The target is a DUF3194 domain-containing protein, or possibly one domain of it, from unclassified Candidatus Bathyarchaeota. Its binding site spans a helix and neighboring strands, where acidic side chains mix with hydrophobic ones.

Target sequence: MKVSEREYSKLNRSPTEQELETVCASAEDAARNIIFKKFDPKQITDLDITIEAYGDKPLTLIVDISICPRNSNSDLTKLIDVACNEALRAADMKMKELKIA

Starting antibody Fv: VH: EVQLVESGGSVVQPGRALRLSCAASGIKVYQAKFYWVRQAPGKGLEWLGYIKNGRGTTYYADSVKGRFTISRDNSKNTLYLQMNSLRIEDTAVYYCAKLYAEYYVKGGIEDVWGQGTTVTVSS VL: QSVLTQPRSVSGSPGQSVTISCTGTSSDIGGYNYVSWYQQHPGKAPKFMIYDVSKRPSGVPDRFSGSKSGNTASLIISGLQAEDEADYYCSSYANSKRYVFGGGTQLTVL

Co-folded model of the target and the binder:
Amino acid sequence: MKVSEREYSKLNRSPTEQELETVCASAEDAARNIIFKKFDPKQITDLDITIEAYGDKPLTLIVDISICPRNSNSDLTKLIDVACNEALRAADMKMKELKIA
Amino acid sequence: EVQLVESGGSVVQPGRALRLSCAASGIKVYQAKFYWVRQAPGKGLEWLGYIKNGRGTTYYADSVKGRFTISRDNSKNTLYLQMNSLRIEDTAVYYCAKLYAEYYVKGGIEDVWGQGTTVTVSS
Amino acid sequence: QSVLTQPRSVSGSPGQSVTISCTGTSSDIGGYNYVSWYQQHPGKAPKFMIYDVSKRPSGVPDRFSGSKSGNTASLIISGLQAEDEADYYCSSYANSKRYVFGGGTQLTVL
């Protein structure tokens, strides 16, 4: 299980419930895209991508990725780091697009 | 302080339905993943399923799939476990839980469980 | 549903060490590091003790440790205290659609 976080100390406003759902969905989709560029879905027995949100001023996003490849001898550390970073980058972009950040 | 409080447990007959509630405070139910776990009398723990934050995707253990539904009401900050077609083997203490409270990496990791609510299914 | 096998009971004296084993397969224990341990006192909700095989949550004493070899995970409790008398469960979260607990181990402190 990999956990990465991003803290937003200076938001223009608090996101609405629906806006936060959109931000988290964009982040999850971005991480999933990174992983499936490297793996065919048949090569993975389980994939869990969870983007949690906590607090308000500051708002903290937490990215949690668990991946179980069918061939468990693969070193996935770098792939997971890239996927987490891309999730956070996508969240940043969506926050700016929605005029929250 | 995140807190979870279950309610709605009762004695019911087989084949009936029952809805359990889990009231949350200190966190919004749409912000994190939440689990339901049960424990039959004198038995071990059993995962029932969870609801993810965001879109609210749910997953269920095979033992309850098709009979139980996890949902949430964001305006009441409450999670639900709808239990249909109850069987005697569903008799248990039911817990809701926030596991891996990793949002405070600097402050550590804590789980949060409710006190449990008891469901008894008997003729 | 996969079953993680634990001994039914273990015992130890205060100050000693005990080990609780949790045996599964390569798909839940051996191939991945997604193993956790929970402590449960009678009438209480479980308490999270170990995650990702060997990591301790905040507030868990360092006399609790975890390890894995092959398809077997272990919870090690050193410097055993009376308050450690409880039920202990391992869990695997290597399959997010089928989380599993072990059957539980009753620890008695003599």
């Amino acid at each position: 299980m990999k956990v990465s976080e991003r803290e937003y100390s200076k938001l223009n406003r608090s996101p609405t419930e629906q806006e936060l759902e959109t931000v988290c969905a964009s982040a999850e989709d971005a991480a999933r895209n990174i992983i499936f560029k490297k793996f065919d879905p048949k090569q993975i027995t389980d994939l869990d991508i969870t983007i949690e949100a906590y607090g308000d001023k500051p708002l903290t996003l937490i990215v949690d990725i668990s991946i179980c490849p069918r061939n468990s001898n693969s070193d996935l550390t770098k792939l997971i780091d890239v996927a987490c970073n891309e999730a956070l980058r996508a969240a940043d972009m969506k926050m700016k697009e929605l005029k929250i950040a | 302080e995140v807190q979870l409080v279950e309610s709605g447990g009762s004695v019911v007959q087989p084949g009936r339905a029952l809805r359990l509630s889990c009231a949350a405070s200190g966190i919004k139910v749409y912000q994190a993943k939440f689990y339901w776990v049960r424990q039959a009398p004198g038995k071990g723990l059993e995962w029932l399923g969870y609801i993810k934050n965001g879109r609210g995707t749910t997953y269920y253990a095979d033992s309850v799939k098709g009979r139980f539904t996890i949902s949430r009401d964001n305006s009441k900050n409450t999670l639900y476990l709808q239990m249909n077609s109850l069987r005697i083997e569903d008799t248990a203490v039911y817990y809701c839980a926030k596991l891996y409270a990793e949002y405070y990496v600097k402050g550590g990791i804590e789980d949060v469980w409710g006190q449990g609510t008891t469901v008894t299914v008997s003729s | 549903q996969s079953v993680l096998t634990q001994p039914r009971s273990v015992s130890g004296s205060p100050g000693q060490s005990v080990t609780i084993s949790c045996t599964g397969t390569s798909s839940d224990i051996g191939g991945y590091n997604y193993v956790s341990w929970y402590q449960q006192h009678p009438g209480k909700a479980p308490k999270f003790m170990i995650y990702d095989v060997s990591k301790r949550p905040s507030g868990v004493p360092d006399r609790f440790s975890g390890s894995k070899s092959g398809n077997t995970a272990s919870l090690i409790i050193s410097g055993l205290q009376a308050e450690d008398e409880a039920d202990y469960y391992c869990s695997s979260y290597a399959n997010s659609k089928r989380y599993v607990f072990g059957g539980g181990t009753q620890l008695t402190v003599l």

No binding has been measured; all structures and outcomes here are computed predictions. Numbering runs sequentially along each chain. Antibody residues are marked heavy or light, and all others belong to the target. Each design is compared with the parent sequence, the best one so far.

## Design 1

Q: Do heavy Q31L, heavy A32I and light N95G reduce affinity for the target?

A: Yes, predicted affinity falls sharply. In the parent, heavy Gln31 makes a backbone hydrogen bond with Ala53, heavy Ala32 rests against Glu52, and light Asn95 grazes Asp46. The variant has no reliable pose, leaving the cause unclear.

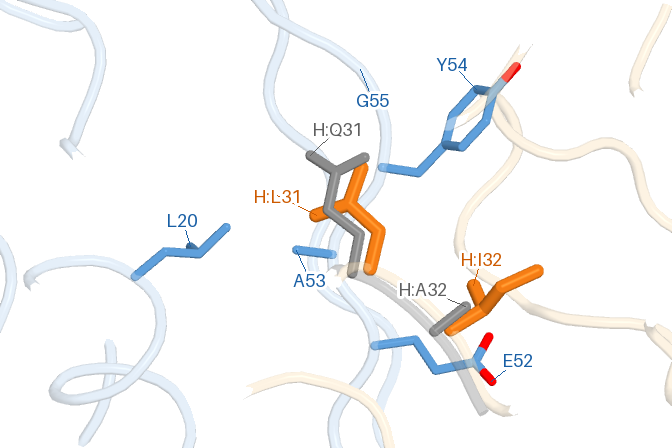
Heavy Q31L and A32I on the parent's pose near Glu52 and Ala53, with old side chains gray, new ones orange and target residues blue. Here and below, any dashes link polar atoms that lie close in one sampled model; the text follows the consensus of the predictions, so the two can differ.

## Design 2

Q: How do heavy Y100S, heavy Y103S and light S96Q alter the interaction?

A: The predicted interaction is greatly diminished. Heavy Tyr100 lies against Met1, heavy Tyr103 brushes Glu5 and Ile62, and light Ser96 hydrogen-bonds to Asp46. Losing two rings may cost packing, though the new pose is too uncertain to tell.

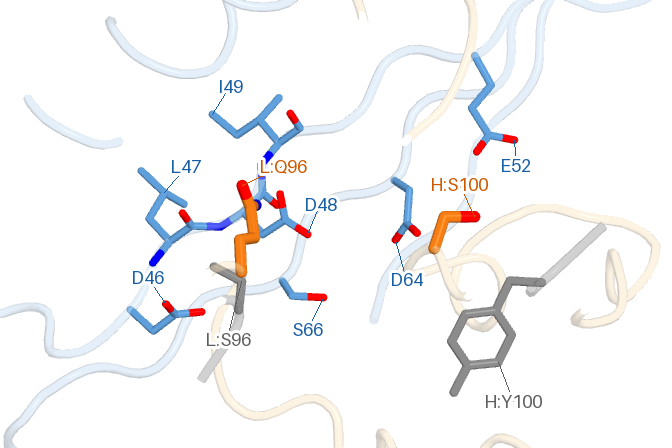
Light S96Q and heavy Y100S on the parent's pose, with Asp46, Asp48 and Glu52.

## Design 3

Q: Do heavy Y30V, heavy N53R and light Y34K give the target a stronger partner?

A: No, a much weaker one is predicted, with no dependable pose. The replaced residues span the interface: heavy Tyr30 contacts Glu17, while heavy Asn53 and light Tyr34 hydrogen-bond to the backbones of Ile51 and Ile67, respectively.

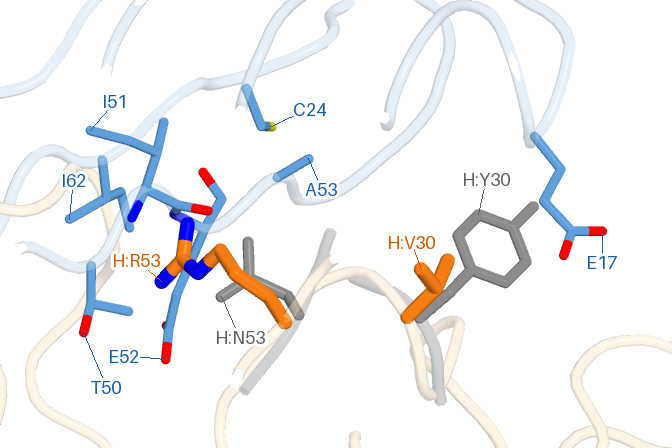
Heavy N53R and Y30V on the parent's pose, near Ile51 and Glu17.

## Design 4

Q: Do heavy A32I and light S96A lower affinity?

A: Yes, computed affinity decreases. Heavy Ile32 still meets Glu52, but light Ala96 has no hydroxyl and loses both of serine's hydrogen bonds to Asp46. The antibody shifts, gaining a hydrogen bond from heavy Tyr50 to Asp48 while breaking the salt bridge between heavy Lys98 and Glu52.

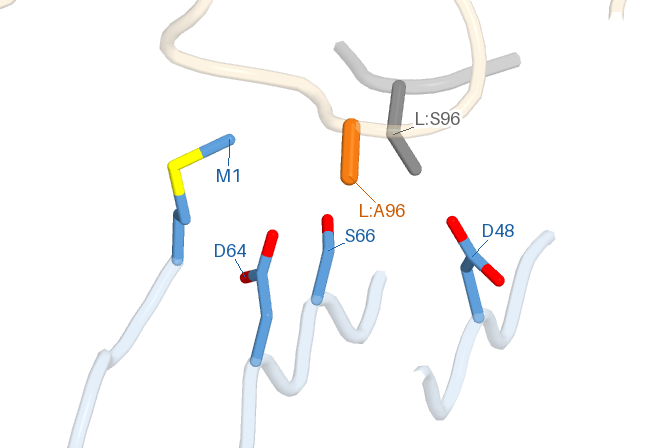
Light S96A near Asp48 and Ser66, with the parent overlaid on the new pose.

## Design 5

Q: What do heavy A32G, heavy R55N and light Y34R do to the interaction?

A: They weaken it severely in the model. Neutral asparagine cannot reproduce heavy Arg55's salt bridge to Asp29. The substitutions also remove a methyl beside Glu52 and a ring against Ser66, Ile67 and Cys68. No trustworthy pose separates these effects.

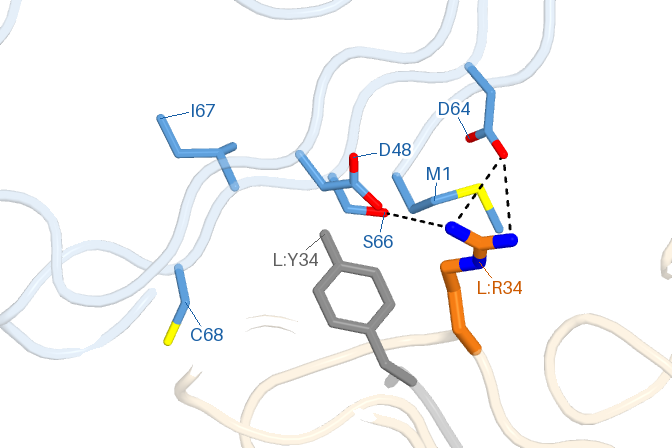
Light Y34R with Ser66, Ile67 and Cys68.

## Design 6

Q: Do heavy Y30W, light Y93H and light N95Y make a stronger partner?

A: No, the expected binding is far weaker. Larger rings replace the residues beside Glu17 and Asp46, and a more polar one replaces light Tyr93 against Met1. Crowding is possible, but the pose is unresolved.

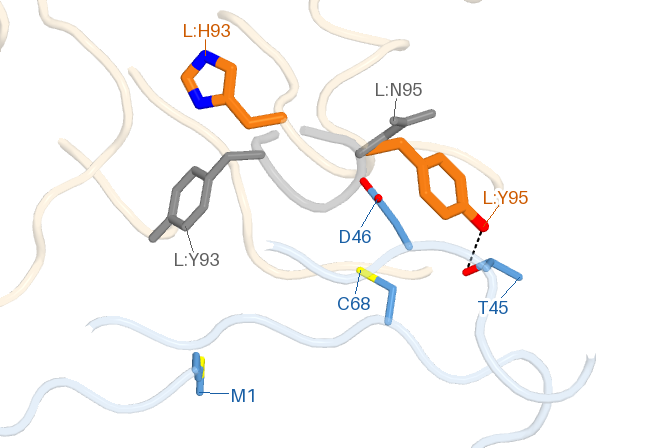
Light N95Y and Y93H near Asp46 and Met1.

## Design 7

Q: Is affinity reduced by heavy Q31L, light Y93M and light Y99K?

A: Yes, predicted affinity drops. Flexible side chains replace the light-chain rings that touch Met1 and skim Asp48, while leucine replaces the glutamine beside Ala53. With placement uncertain, contacts cannot explain the decline.

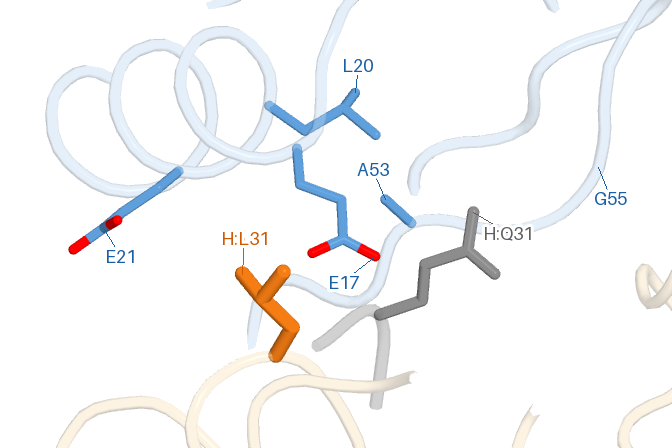
Heavy Q31L with Leu20 and Ala53.

## Design 8

Q: How do heavy Q31L and heavy Y100R affect the interaction?

A: The modelled interaction is diminished. Heavy Leu31 keeps the backbone bond to Ala53 and reaches hydrophobic Leu20, while heavy Arg100 trades Met1 packing for a salt bridge to Asp64. However, light Tyr32 loses its hydrogen bond to Pro69 and light Ser96 loses one to Asp46, which may outweigh those gains.

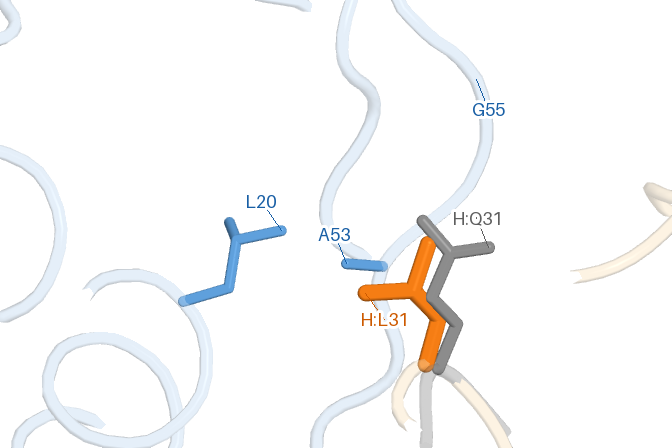
Heavy Q31L beside Leu20, Ala53 and Gly55.

## Design 9

Q: Does the target get a stronger partner from heavy Y30D, light S96T and light Y99H?

A: No, the prediction is a far weaker one, without a credible pose. Heavy Asp30 could repel Glu17, where tyrosine packs in the parent. The light-chain substitutions add a branch beside Asp46 and shrink a ring near Asp48, so blame cannot be assigned.

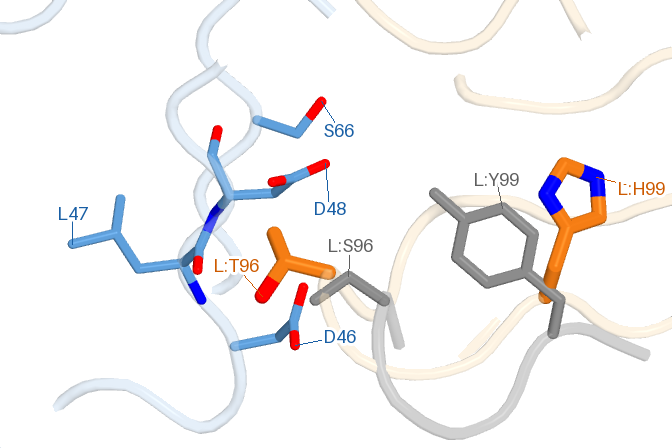
Light S96T and Y99H on the parent's pose, near Asp46 and Asp48.

## Design 10

Q: Do heavy Y103L, heavy Y104K and light S96N decrease affinity?

A: Yes, computed affinity falls steeply. The substitutions remove heavy Tyr104's ring from Tyr54, heavy Tyr103's slight contact with Glu5 and Ile62, and light Ser96's hydroxyl beside Asp46. The model cannot place the variant reliably.

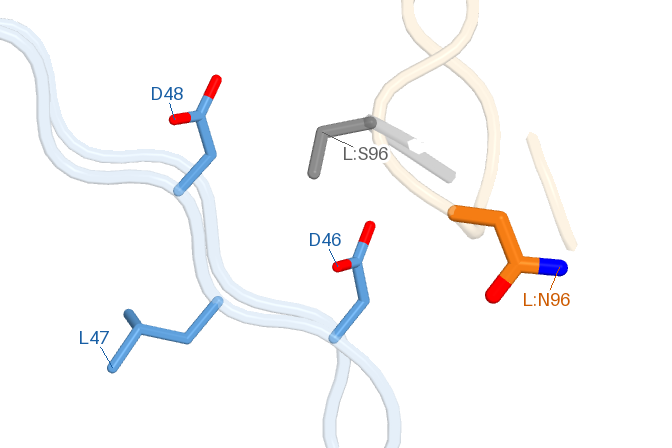
Light S96N with Asp46, Leu47 and Asp48.

## Design 11

Q: How do heavy G54P and heavy Y100R change the interaction?

A: The predicted interaction is greatly enhanced, and this design becomes the parent sequence. Heavy Gly54 only grazes Glu21, whereas proline nestles against Cys24, Ala25, Glu28 and Ile51. Its ring plausibly fills space between helix and strand while stiffening the loop.

As the antibody shifts, heavy Asn53 gains a backbone bond with Ile51, and heavy Arg55 adds a backbone bond to Glu21 and a salt bridge to Glu28. Light Tyr32 and light Tyr34 give up some contacts. Heavy Arg100 leaves Met1 without finding a steady partner, so proline is the likelier contributor, although it is never tested alone.

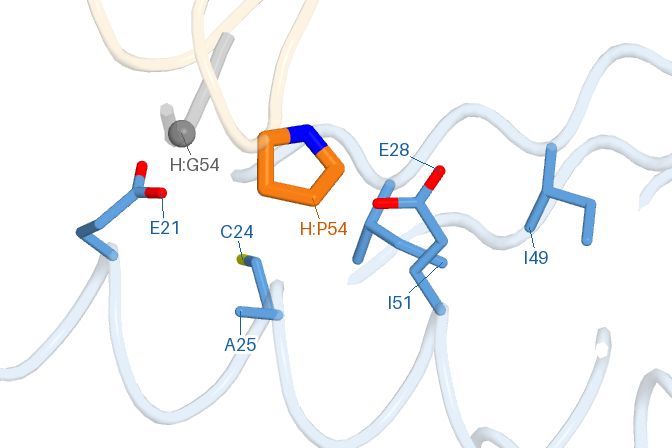
Heavy G54P with Cys24, Ala25, Glu28 and Ile51.

## Design 12

Q: Do light Y93F and light S96K make a stronger partner?

A: No, an equivalent one is predicted, and the parent stays. Light Phe93 loses steady contact with Met1. Light Ser96 only brushes Asp48 and Ser66 in this parent, whereas lysine gains a backbone hydrogen bond to Asp46. The two effects may cancel.

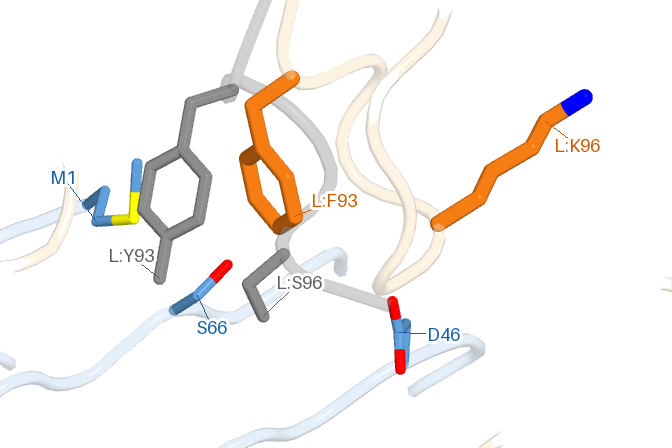
Light S96K and Y93F near Asp46 and Met1, with the parent overlaid on the new pose.

## Design 13

Q: Do heavy Q31L, light Y93K and light S96A reduce affinity?

A: No, predicted affinity increases, and all three join the parent sequence. Heavy Leu31 preserves the contacts with Leu20 and Ala53, and light Lys93 still touches Met1. Light Ala96 sits against Asp46, Leu47 and Ser66, bonding to Asp46 through its backbone, while heavy Tyr103 picks up Val3.

Unlike in design 4, the serine being replaced has no hydrogen bonds to the target to lose. That may make alanine a better fit here, though the credit belongs to the trio.

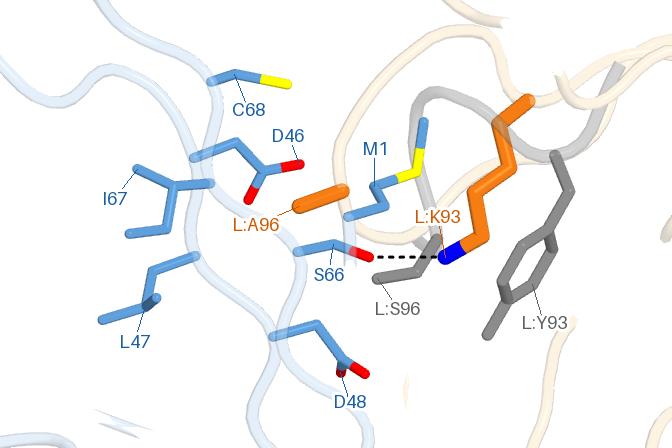
Light S96A and Y93K near Asp46, Leu47 and Met1, with the parent overlaid on the new pose.

## Design 14

Q: How do heavy K52T and heavy R55N alter the interaction?

A: It is greatly diminished in the model. Heavy Lys52 bridges to Asp48 and hydrogen-bonds to Ile49's backbone, but threonine merely grazes Thr50. Heavy Arg55 pairs with Glu28 and Asp29, but asparagine holds no steady contact. The pose moves, and heavy Asn53 and heavy Pro54 both lose contacts with Ile51. This acidic patch probably needs long, positive side chains.

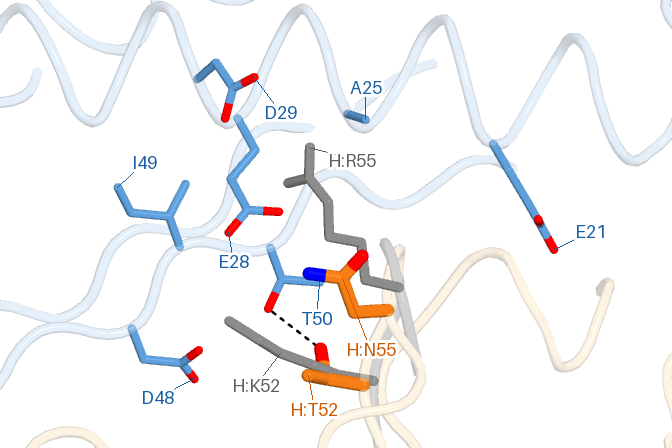
Heavy R55N and K52T with Glu28, Asp29 and Asp48.

## Design 15

Q: Do heavy E102R and heavy Y104V give the target a stronger partner?

A: No, predicted binding is about equal, so neither is kept. Heavy Glu102 only skims Val3, while arginine lies against Val3 and Ile62 and forms a salt bridge with Glu5. Heavy Val104 loses tyrosine's contact with Tyr54, and heavy Tyr103 leaves Val3, perhaps offsetting the gain.

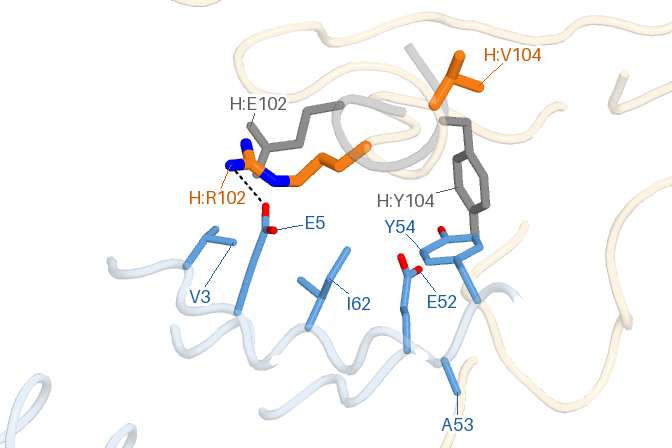
Heavy E102R and Y104V with Val3, Glu5, Tyr54 and Ile62.

## What the target wants

Design 13 is the best overall, with a confidently modelled interface and far better predicted binding than the start. It carries heavy Q31L, G54P and Y100R, plus light Y93K and S96A.

Final sequence: VH: EVQLVESGGSVVQPGRALRLSCAASGIKVYLAKFYWVRQAPGKGLEWLGYIKNPRGTTYYADSVKGRFTISRDNSKNTLYLQMNSLRIEDTAVYYCAKLRAEYYVKGGIEDVWGQGTTVTVSS VL: QSVLTQPRSVSGSPGQSVTISCTGTSSDIGGYNYVSWYQQHPGKAPKFMIYDVSKRPSGVPDRFSGSKSGNTASLIISGLQAEDEADYYCSSKANAKRYVFGGGTQLTVL

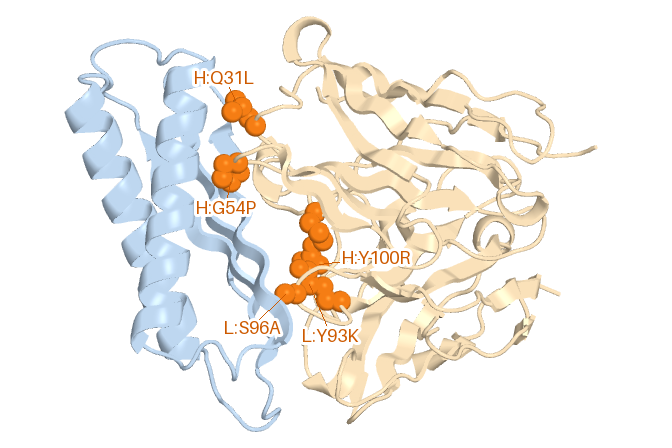
The final complex, with the target pale blue, the antibody pale orange and substituted side chains as orange spheres.

The predictions favor an interface centered on heavy positions 52 to 55: lysine for Asp48, asparagine bonding to Ile51's backbone, proline between helix and strand, and arginine for Glu28 and Asp29. Heavy Lys33 and heavy Lys98 supply further positive charge at Asp48 and Glu52. Around this core, the favored design has heavy Leu31 against Leu20, heavy Tyr30, Tyr103 and Tyr104 for packing, and small light Ala96 beside light Lys97 at Asp46.

The clearest thing to avoid is replacing both heavy Lys52 and heavy Arg55 with short, neutral residues. The predictions also discourage swapping several contacting tyrosines at once. An extra salt bridge does not ensure a gain when packing or hydrogen bonds are lost elsewhere.